Scientist: How does a binder cover a surface where exposed aromatic rings sit among charges of both signs? That is the problem posed by this site on the restriction system protein Mrr-like N-terminal domain-containing protein from Pandoraea apista.

The target sequence is: MSYAELDAAILKSVSGGYVTYSYLISKHGRLADSLAKPDYVGERNGWRLIDRRLQALRKRGEITFSRKEGWTIAASQAAEERKS

The starting minibinder, 93 residues long, is: SEIEAIKRAIRENPALKEVYSGFRDAVKELFQNAESYEELLESIAESLAKNVDEFVKVNPGFSKEDIADVFIPQYDDEEKEELKKKYRRILNR

Computed backbone of the complex, before any changes:
Amino acid sequence: MSYAELDAAILKSVSGGYVTYSYLISKHGRLADSLAKPDYVGERNGWRLIDRRLQALRKRGEITFSRKEGWTIAASQAAEERKS
Amino acid sequence: SEIEAIKRAIRENPALKEVYSGFRDAVKELFQNAESYEELLESIAESLAKNVDEFVKVNPGFSKEDIADVFIPQYDDEEKEELKKKYRRILNR
Repeated sequence: MSYAELDAAILKSVSGGYVTYSYLISKHGRLADSLAKPDYVGERNGWRLIDRRLQALRKRGEITFSRKEGWTIAASQAAEERKS
Repeated sequence: SEIEAIKRAIRENPALKEVYSGFRDAVKELFQNAESYEELLESIAESLAKNVDEFVKVNPGFSKEDIADVFIPQYDDEEKEELKKKYRRILNR
């Protein structure tokens, strides 16, 4: 099972800027549940999978996190660099 | 292995299942309220320490490190390693 669909959905949400973990968990939790491996009590924890995908996307340079704006597309960083 | 015995204990013992489920639910709430990733990991480590202590009270005989390993979700090794570092710091207080 590929995470490509989940990653694309996350990026689409983040492309509007200023999204939080809570928003992403609420919006993408069910898709992520369908992809997540059951834990030791049989529960699927899509919210944890969303966190893992966010970290992967951030490490690839596609998104960034700030305390005031939450998750945003790294294009805001590219725009910031152009102003220097 | 000790890891597998802990996993079986969680699945088969209602009190231990409740401790595990309580940790999981607490972590989900921390995600929903987090303002930074560093703050989130620190809060998760504190919750882990609390719930591992509860696990030991219900079922002594397993090492805290092994219980913590089972409690930490099966995520990327990088995330797991950082959380384990924070947990070890709490144990050494």

Colleague: Every effect on binding here reflects how a structure prediction model rates the interface, so structures and outcomes alike are computed, not measured. Each trial makes swaps in the best design so far, the incumbent, and is compared with it.

Scientist: What does Lys28Arg/Phe31Leu do in the binder's second helix?

Colleague: It is predicted to be tolerated, without gain, so the incumbent stays. Arg28 rests against target Trp47 as the lysine does. Leu31 keeps the phenylalanine's contacts with target Tyr21, Trp47 and Asp51 but misses Ile25. New contacts elsewhere, including a backbone hydrogen bond between binder Glu35 and target Arg67, may compensate.

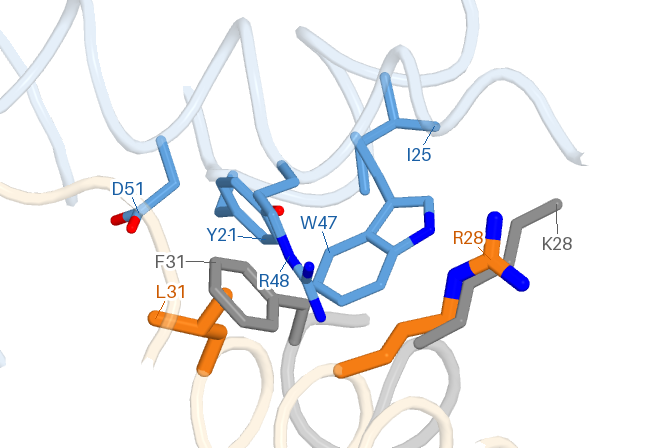
Lys28Arg/Phe31Leu is shown with old side chains in gray, new ones in orange, and target Tyr21, Ile25, Trp47, Arg48 and Asp51 in blue. Only one of the repeated predictions is pictured each time, with dashes for its possible hydrogen bonds; the text follows the consensus of the predictions, so the two can differ.

Scientist: And Ile10Leu/Glu78Asp, in the first and fifth helices?

Colleague: It ranks about level and is not kept. Ile10 only grazes target Val41, whereas Leu10 settles against target Tyr40. The shorter Asp78 loses the salt bridge to target Lys59. The effects may cancel, or both may be small.

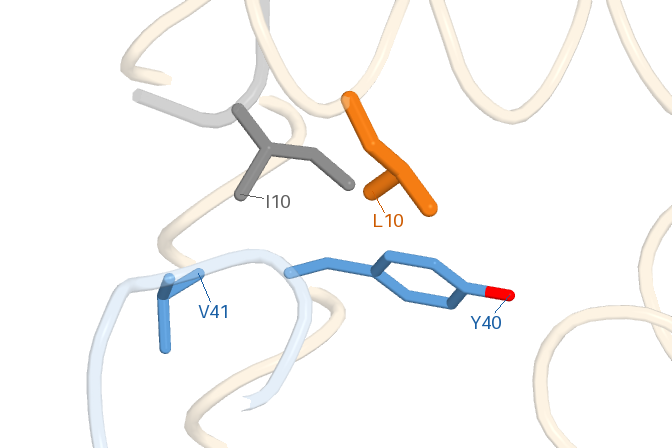
Ile10Leu is shown beside target Tyr40 and Val41.

Scientist: What about Val27Met/Phe31Ile, in the second helix?

Colleague: That ranks worse. In the incumbent, both positions lie against target Trp47, and Phe31 also meets target Tyr21, Ile25 and Asp51. The variant cannot be placed reliably, so its contacts are unknown. A longer chain at 27 or a beta-branched one at 31 may fit poorly around the tryptophan.

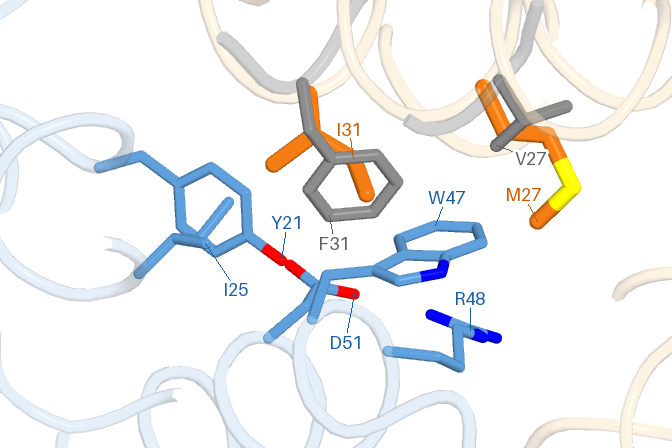
Val27Met/Phe31Ile appears with target Tyr21, Ile25, Trp47 and Asp51.

Scientist: How does Glu35Val/Leu40Ile/Asp76Met/Glu79Gln fare?

Colleague: It comes out behind in the prediction, again with an uncertain binding position. Beforehand, Leu40 in the binder's third helix leans on target Tyr21, loop residues Glu35 and Asp76 only brush the target, and Glu79 has no stable partner. Disturbing the leucine's packing is a plausible cause, but no swap can be singled out.

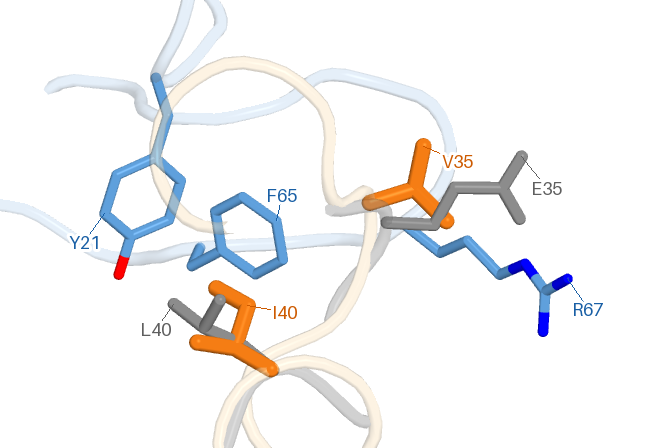
Glu35Val/Leu40Ile is laid onto the earlier design's pose, with target Tyr21, Phe65 and Arg67.

Scientist: What happens with Gln32Met/Glu79Gln, in the second and fifth helices?

Colleague: The pair ranks better and becomes the incumbent. Gln32 hardly reaches target Ser22, while Met32 lies against both Ser22 and Ile25, a natural partner for a flexible hydrophobic chain. The neutral Gln79 gains contact with target Gln55. These gains apparently outweigh losing binder Gln74's backbone hydrogen bond to target Arg52 and binder Glu78's salt bridge to target Lys59.

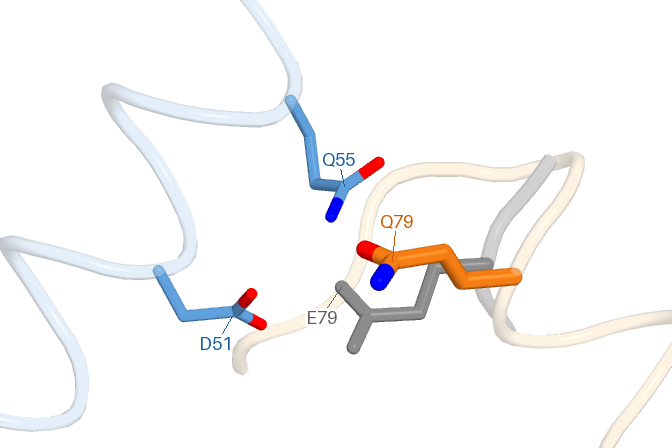
Glu79Gln is shown with target Asp51 and Gln55, the old binder laid onto the new pose.

Scientist: And Glu35Val/Ser36Thr/Tyr37Trp/Glu78Asn?

Colleague: The predicted effect is negative. Binder loop positions 35 and 36 meet target Arg67 much as before. In the third helix, Trp37 keeps the tyrosine's contact with target Phe65 but trades Tyr21 for Gln55. Asn78 cannot form the salt bridge that the incumbent's Glu78 now makes with target Arg58. Either the shifted ring or the missing charge could contribute.

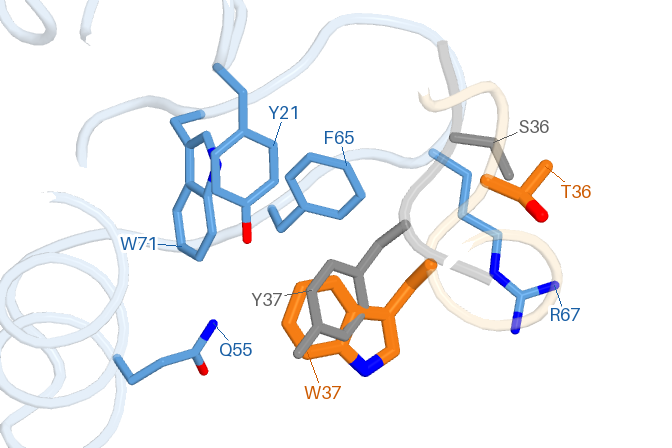
Ser36Thr/Tyr37Trp is drawn with target Tyr21, Gln55, Phe65 and Arg67.

Scientist: What does Lys17Tyr/Arg24His do in the second helix?

Colleague: It is predicted to be severely damaging, and no dependable arrangement emerges. In the incumbent, Lys17 rests on target Val41, while Arg24 forms a salt bridge with target Asp39 and lies along Glu43 and Asn45. Histidine is shorter and mostly neutral, so it probably serves this acidic loop poorly, though Tyr17 may share the blame.

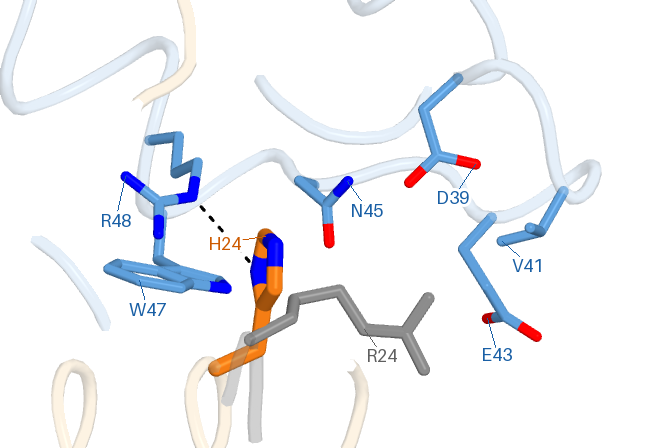
Arg24His is shown with target residues including Asp39, Glu43 and Asn45.

Scientist: What about Glu38Asp/Gln79Asn, which shortens two side chains?

Colleague: It ranks worse. Binder position 38, in the third helix, has no lasting target contact either way. Asn79 only skims target Gln55, where glutamine packs against it, and binder Val70 loses its backbone hydrogen bond to target Tyr40. Reach at 79 seems the likelier issue.

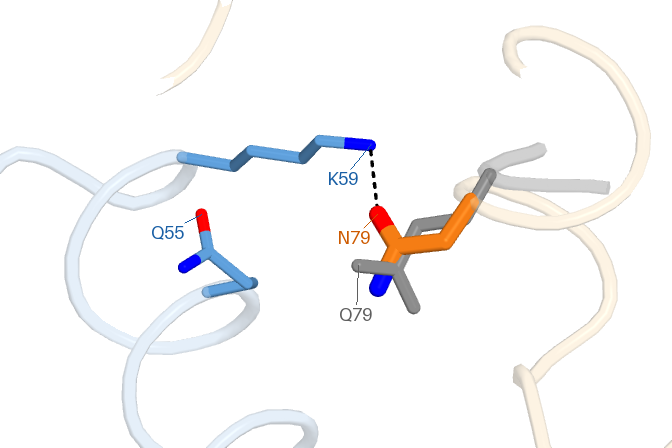
Gln79Asn appears with target Gln55 and Lys59, the old binder laid onto the new pose.

Scientist: And Gln74Glu/Gln79Leu?

Colleague: That is expected to be a weaker binder. Loop residue 74 goes from grazing target Arg48 and Arg52 to a backbone hydrogen bond with Arg52. However, Leu79 leaves target Gln55 and scarcely meets Asp51, and binder Val70 again loses its hydrogen bond. Leucine may be a poor match for this polar patch.

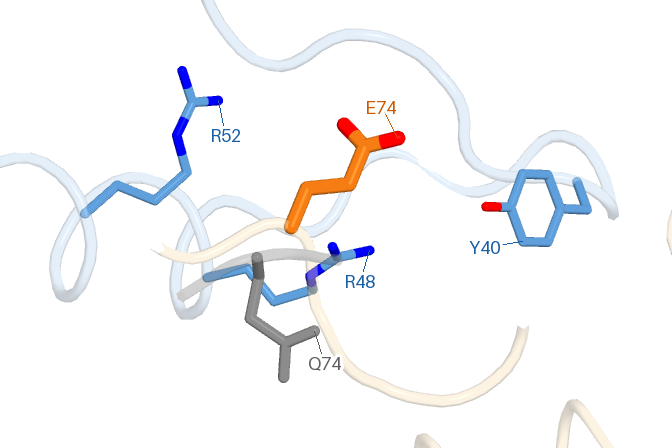
Gln74Glu is shown with target Tyr40, Arg48 and Arg52.

Scientist: How does Lys28Tyr/Phe31Tyr/Tyr37Glu/Pro73Asn fare?

Colleague: It comes out far ahead in the prediction, and all four swaps carry forward. Tyr31 keeps the ring's contacts with target Tyr21, Trp47 and Asp51, reaches Ile25, and adds a hydrogen bond to Asp51. Tyr28 takes over lysine's place against target Trp47. Glu37 gives up target Tyr21 but keeps Phe65 and forms a salt bridge with Arg58. Binder loop position 73 stays marginal. Adding polar partners while preserving aromatic packing probably helps, though the credit belongs to the set.

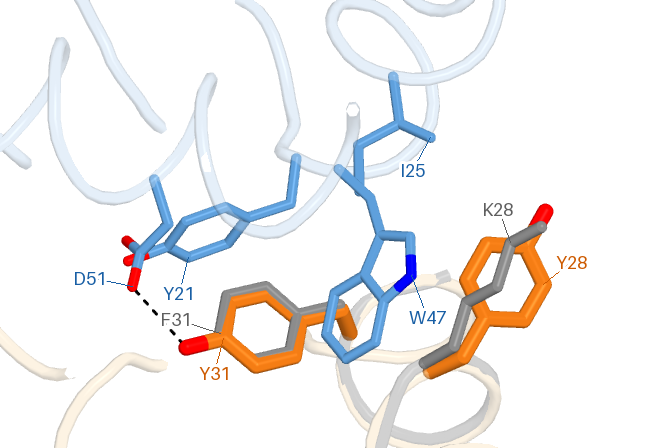
Lys28Tyr/Phe31Tyr is drawn with target Tyr21, Ile25, Trp47 and Asp51.

Scientist: What happens with Tyr31Ile/Gln74Tyr?

Colleague: It ranks far worse. Ile31 loses target Ile25 and the hydrogen bond to Asp51, and binder Gln79 loses the bond it now makes to that same aspartate. Tyr74 keeps glutamine's contact with target Arg48 and adds packing and hydrogen bonds at Leu49 and Arg52. I infer that these extra contacts cannot replace the network around target Asp51.

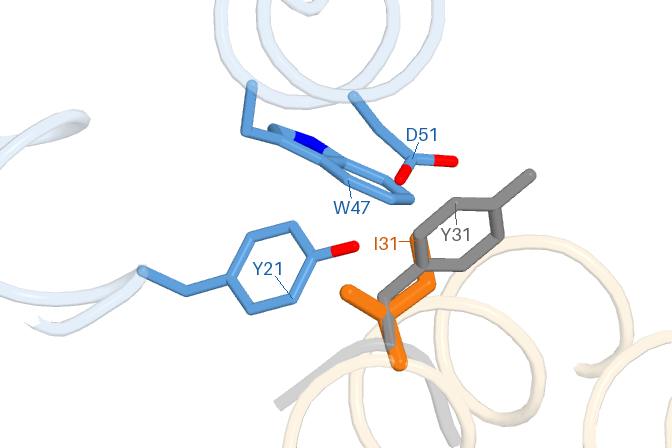
Tyr31Ile is shown with target Tyr21, Trp47 and Asp51, the old binder laid onto the new pose.

Scientist: And Glu38Gln/Leu40Phe, in the third helix?

Colleague: The pair is predicted to be damaging. Gln38 loses a faint touch on target Arg67, and Phe40 loses leucine's packing against target Tyr21. The salt bridge to target Arg58 passes from binder Glu37 to Glu78. The bulkier ring may alter how this helix sits.

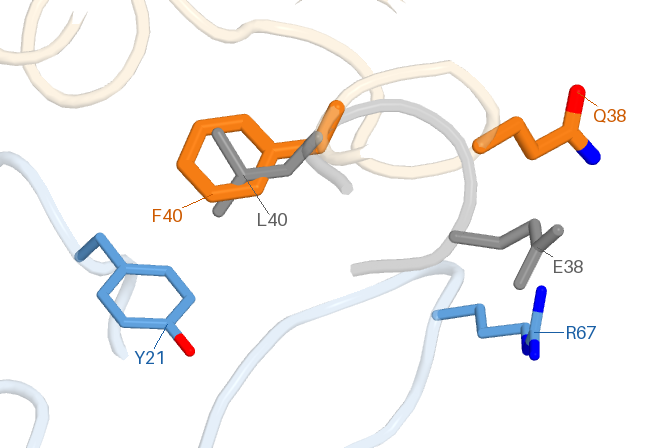
Glu38Gln/Leu40Phe appears with target Tyr21 and Arg67.

Scientist: What about Ser36Ile/Gln79His?

Colleague: In the prediction it comes out behind. Ile36 makes fuller contact with target Arg67 than serine does. His79 stays against target Gln55 but lacks glutamine's hydrogen bond to Asp51, suggesting that packing alone is not enough there.

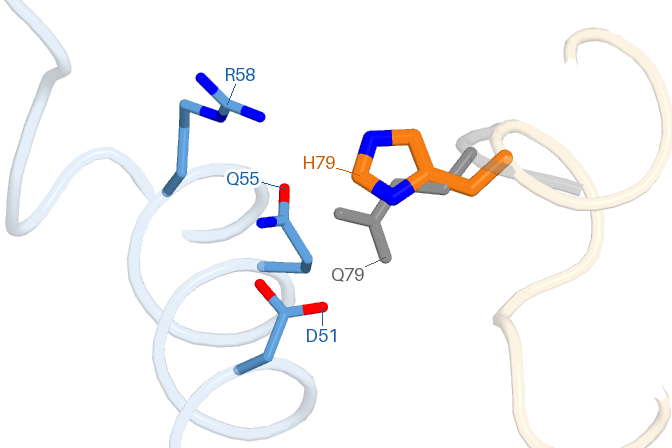
Gln79His is drawn with target Asp51, Gln55 and Arg58.

Scientist: What does Gln74Ser/Asp76Ser do, in the loop before the fifth helix?

Colleague: It is predicted to be advantageous and becomes the incumbent. Where Gln74 simply rests on target Arg48, Ser74 hydrogen-bonds to it and adds a backbone hydrogen bond with Arg52. Binder Tyr75 also settles against target Arg48. Ser76 keeps target Gln55 but gives up the salt bridge to Lys59. Smaller side chains may let the loop fit this basic helix more closely.

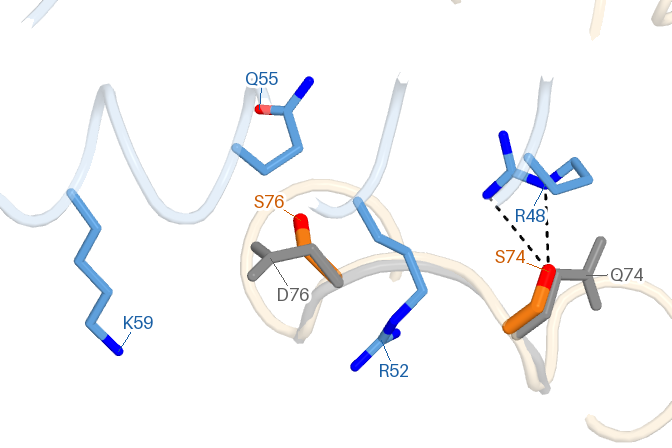
Gln74Ser/Asp76Ser is shown with target Arg48, Arg52, Gln55 and Lys59.

Scientist: And Tyr20His/Arg24Glu/Leu40Val/Gln79Phe?

Colleague: The predicted effect is strongly negative, with no trustworthy placement. All four original residues engage the target: Tyr20 at its Tyr40, Arg24 at its Asp39 and Glu43, Leu40 at its Tyr21, and Gln79 at its Asp51 and Gln55. Glu24 would probably be repelled by the acidic loop, but any of the swaps could contribute.

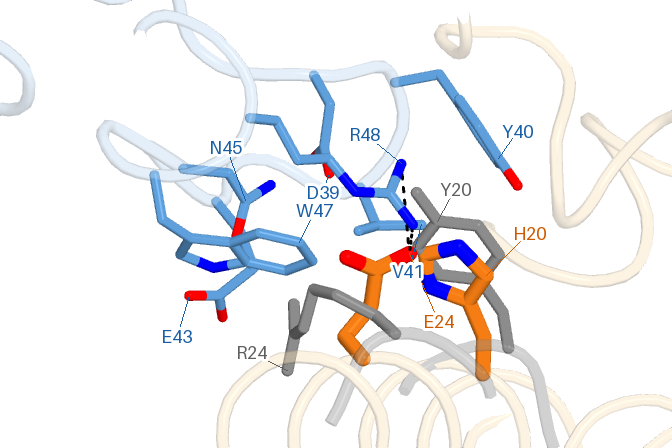
Tyr20His/Arg24Glu appears with target residues including Asp39, Tyr40, Val41 and Glu43.

Scientist: How does Lys7Gln/Glu35Val/Leu40Phe/Glu78Lys fare?

Colleague: It ranks worse. Gln7, in the first helix, keeps lysine's contact with target Tyr40, Val35 remains peripheral, and this time Phe40 holds on to target Tyr21. Glu78 only brushes target Lys59, while Lys78 brings a positive charge near target Arg58. That repulsion may outweigh gains such as a hydrogen bond between binder Tyr31 and target Arg48.

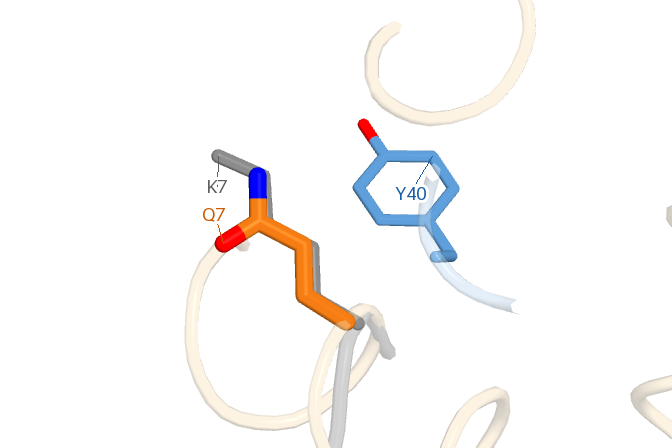
Lys7Gln is drawn beside target Tyr40.

Scientist: Which design is best overall?

Colleague: The one carrying Lys28Tyr/Phe31Tyr/Gln32Met/Tyr37Glu/Pro73Asn/Gln74Ser/Asp76Ser/Glu79Gln. It ranks far better than the start, and its interface is predicted with confidence.

Its sequence is: SEIEAIKRAIRENPALKEVYSGFRDAVYELYMNAESEEELLESIAESLAKNVDEFVKVNPGFSKEDIADVFINSYSDEQKEELKKKYRRILNR

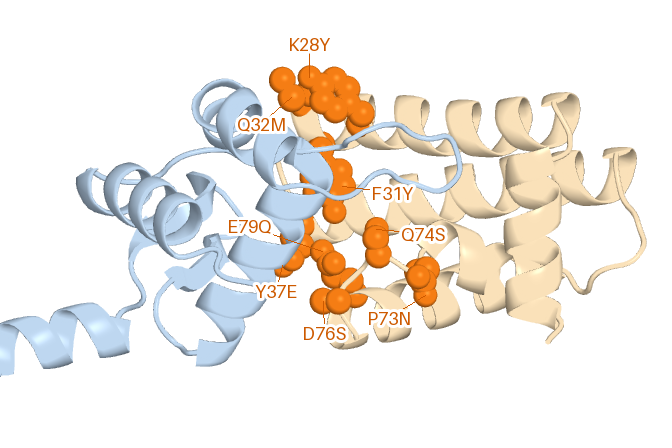
The whole final complex shows the target in pale blue and the binder in pale orange, with side chains that differ from the start as orange spheres.

Scientist: So what does this target want from a binder?

Colleague: The predictions favor a hydrophobic center with well-placed polar groups. Binder Val27, Tyr28, Tyr31, Met32 and Leu40 cover target Trp47, Ile25 and Tyr21, while binder Tyr31 and Gln79 hydrogen-bond to target Asp51. Around this they favor matched charges, with binder Arg24 facing target Asp39 and binder Glu37 facing target Arg58. Small polar residues suit binder positions 74 and 76, and binder Lys7, Ile10, Tyr20 and Val70 supply packing around target Tyr40.

They disfavor designs that replace binder Arg24 or Leu40, put isoleucine at 31 or lysine at 78, or exchange Gln79 for a shorter, hydrophobic or aromatic residue. Because the swaps come in groups, each of these preferences is an inference.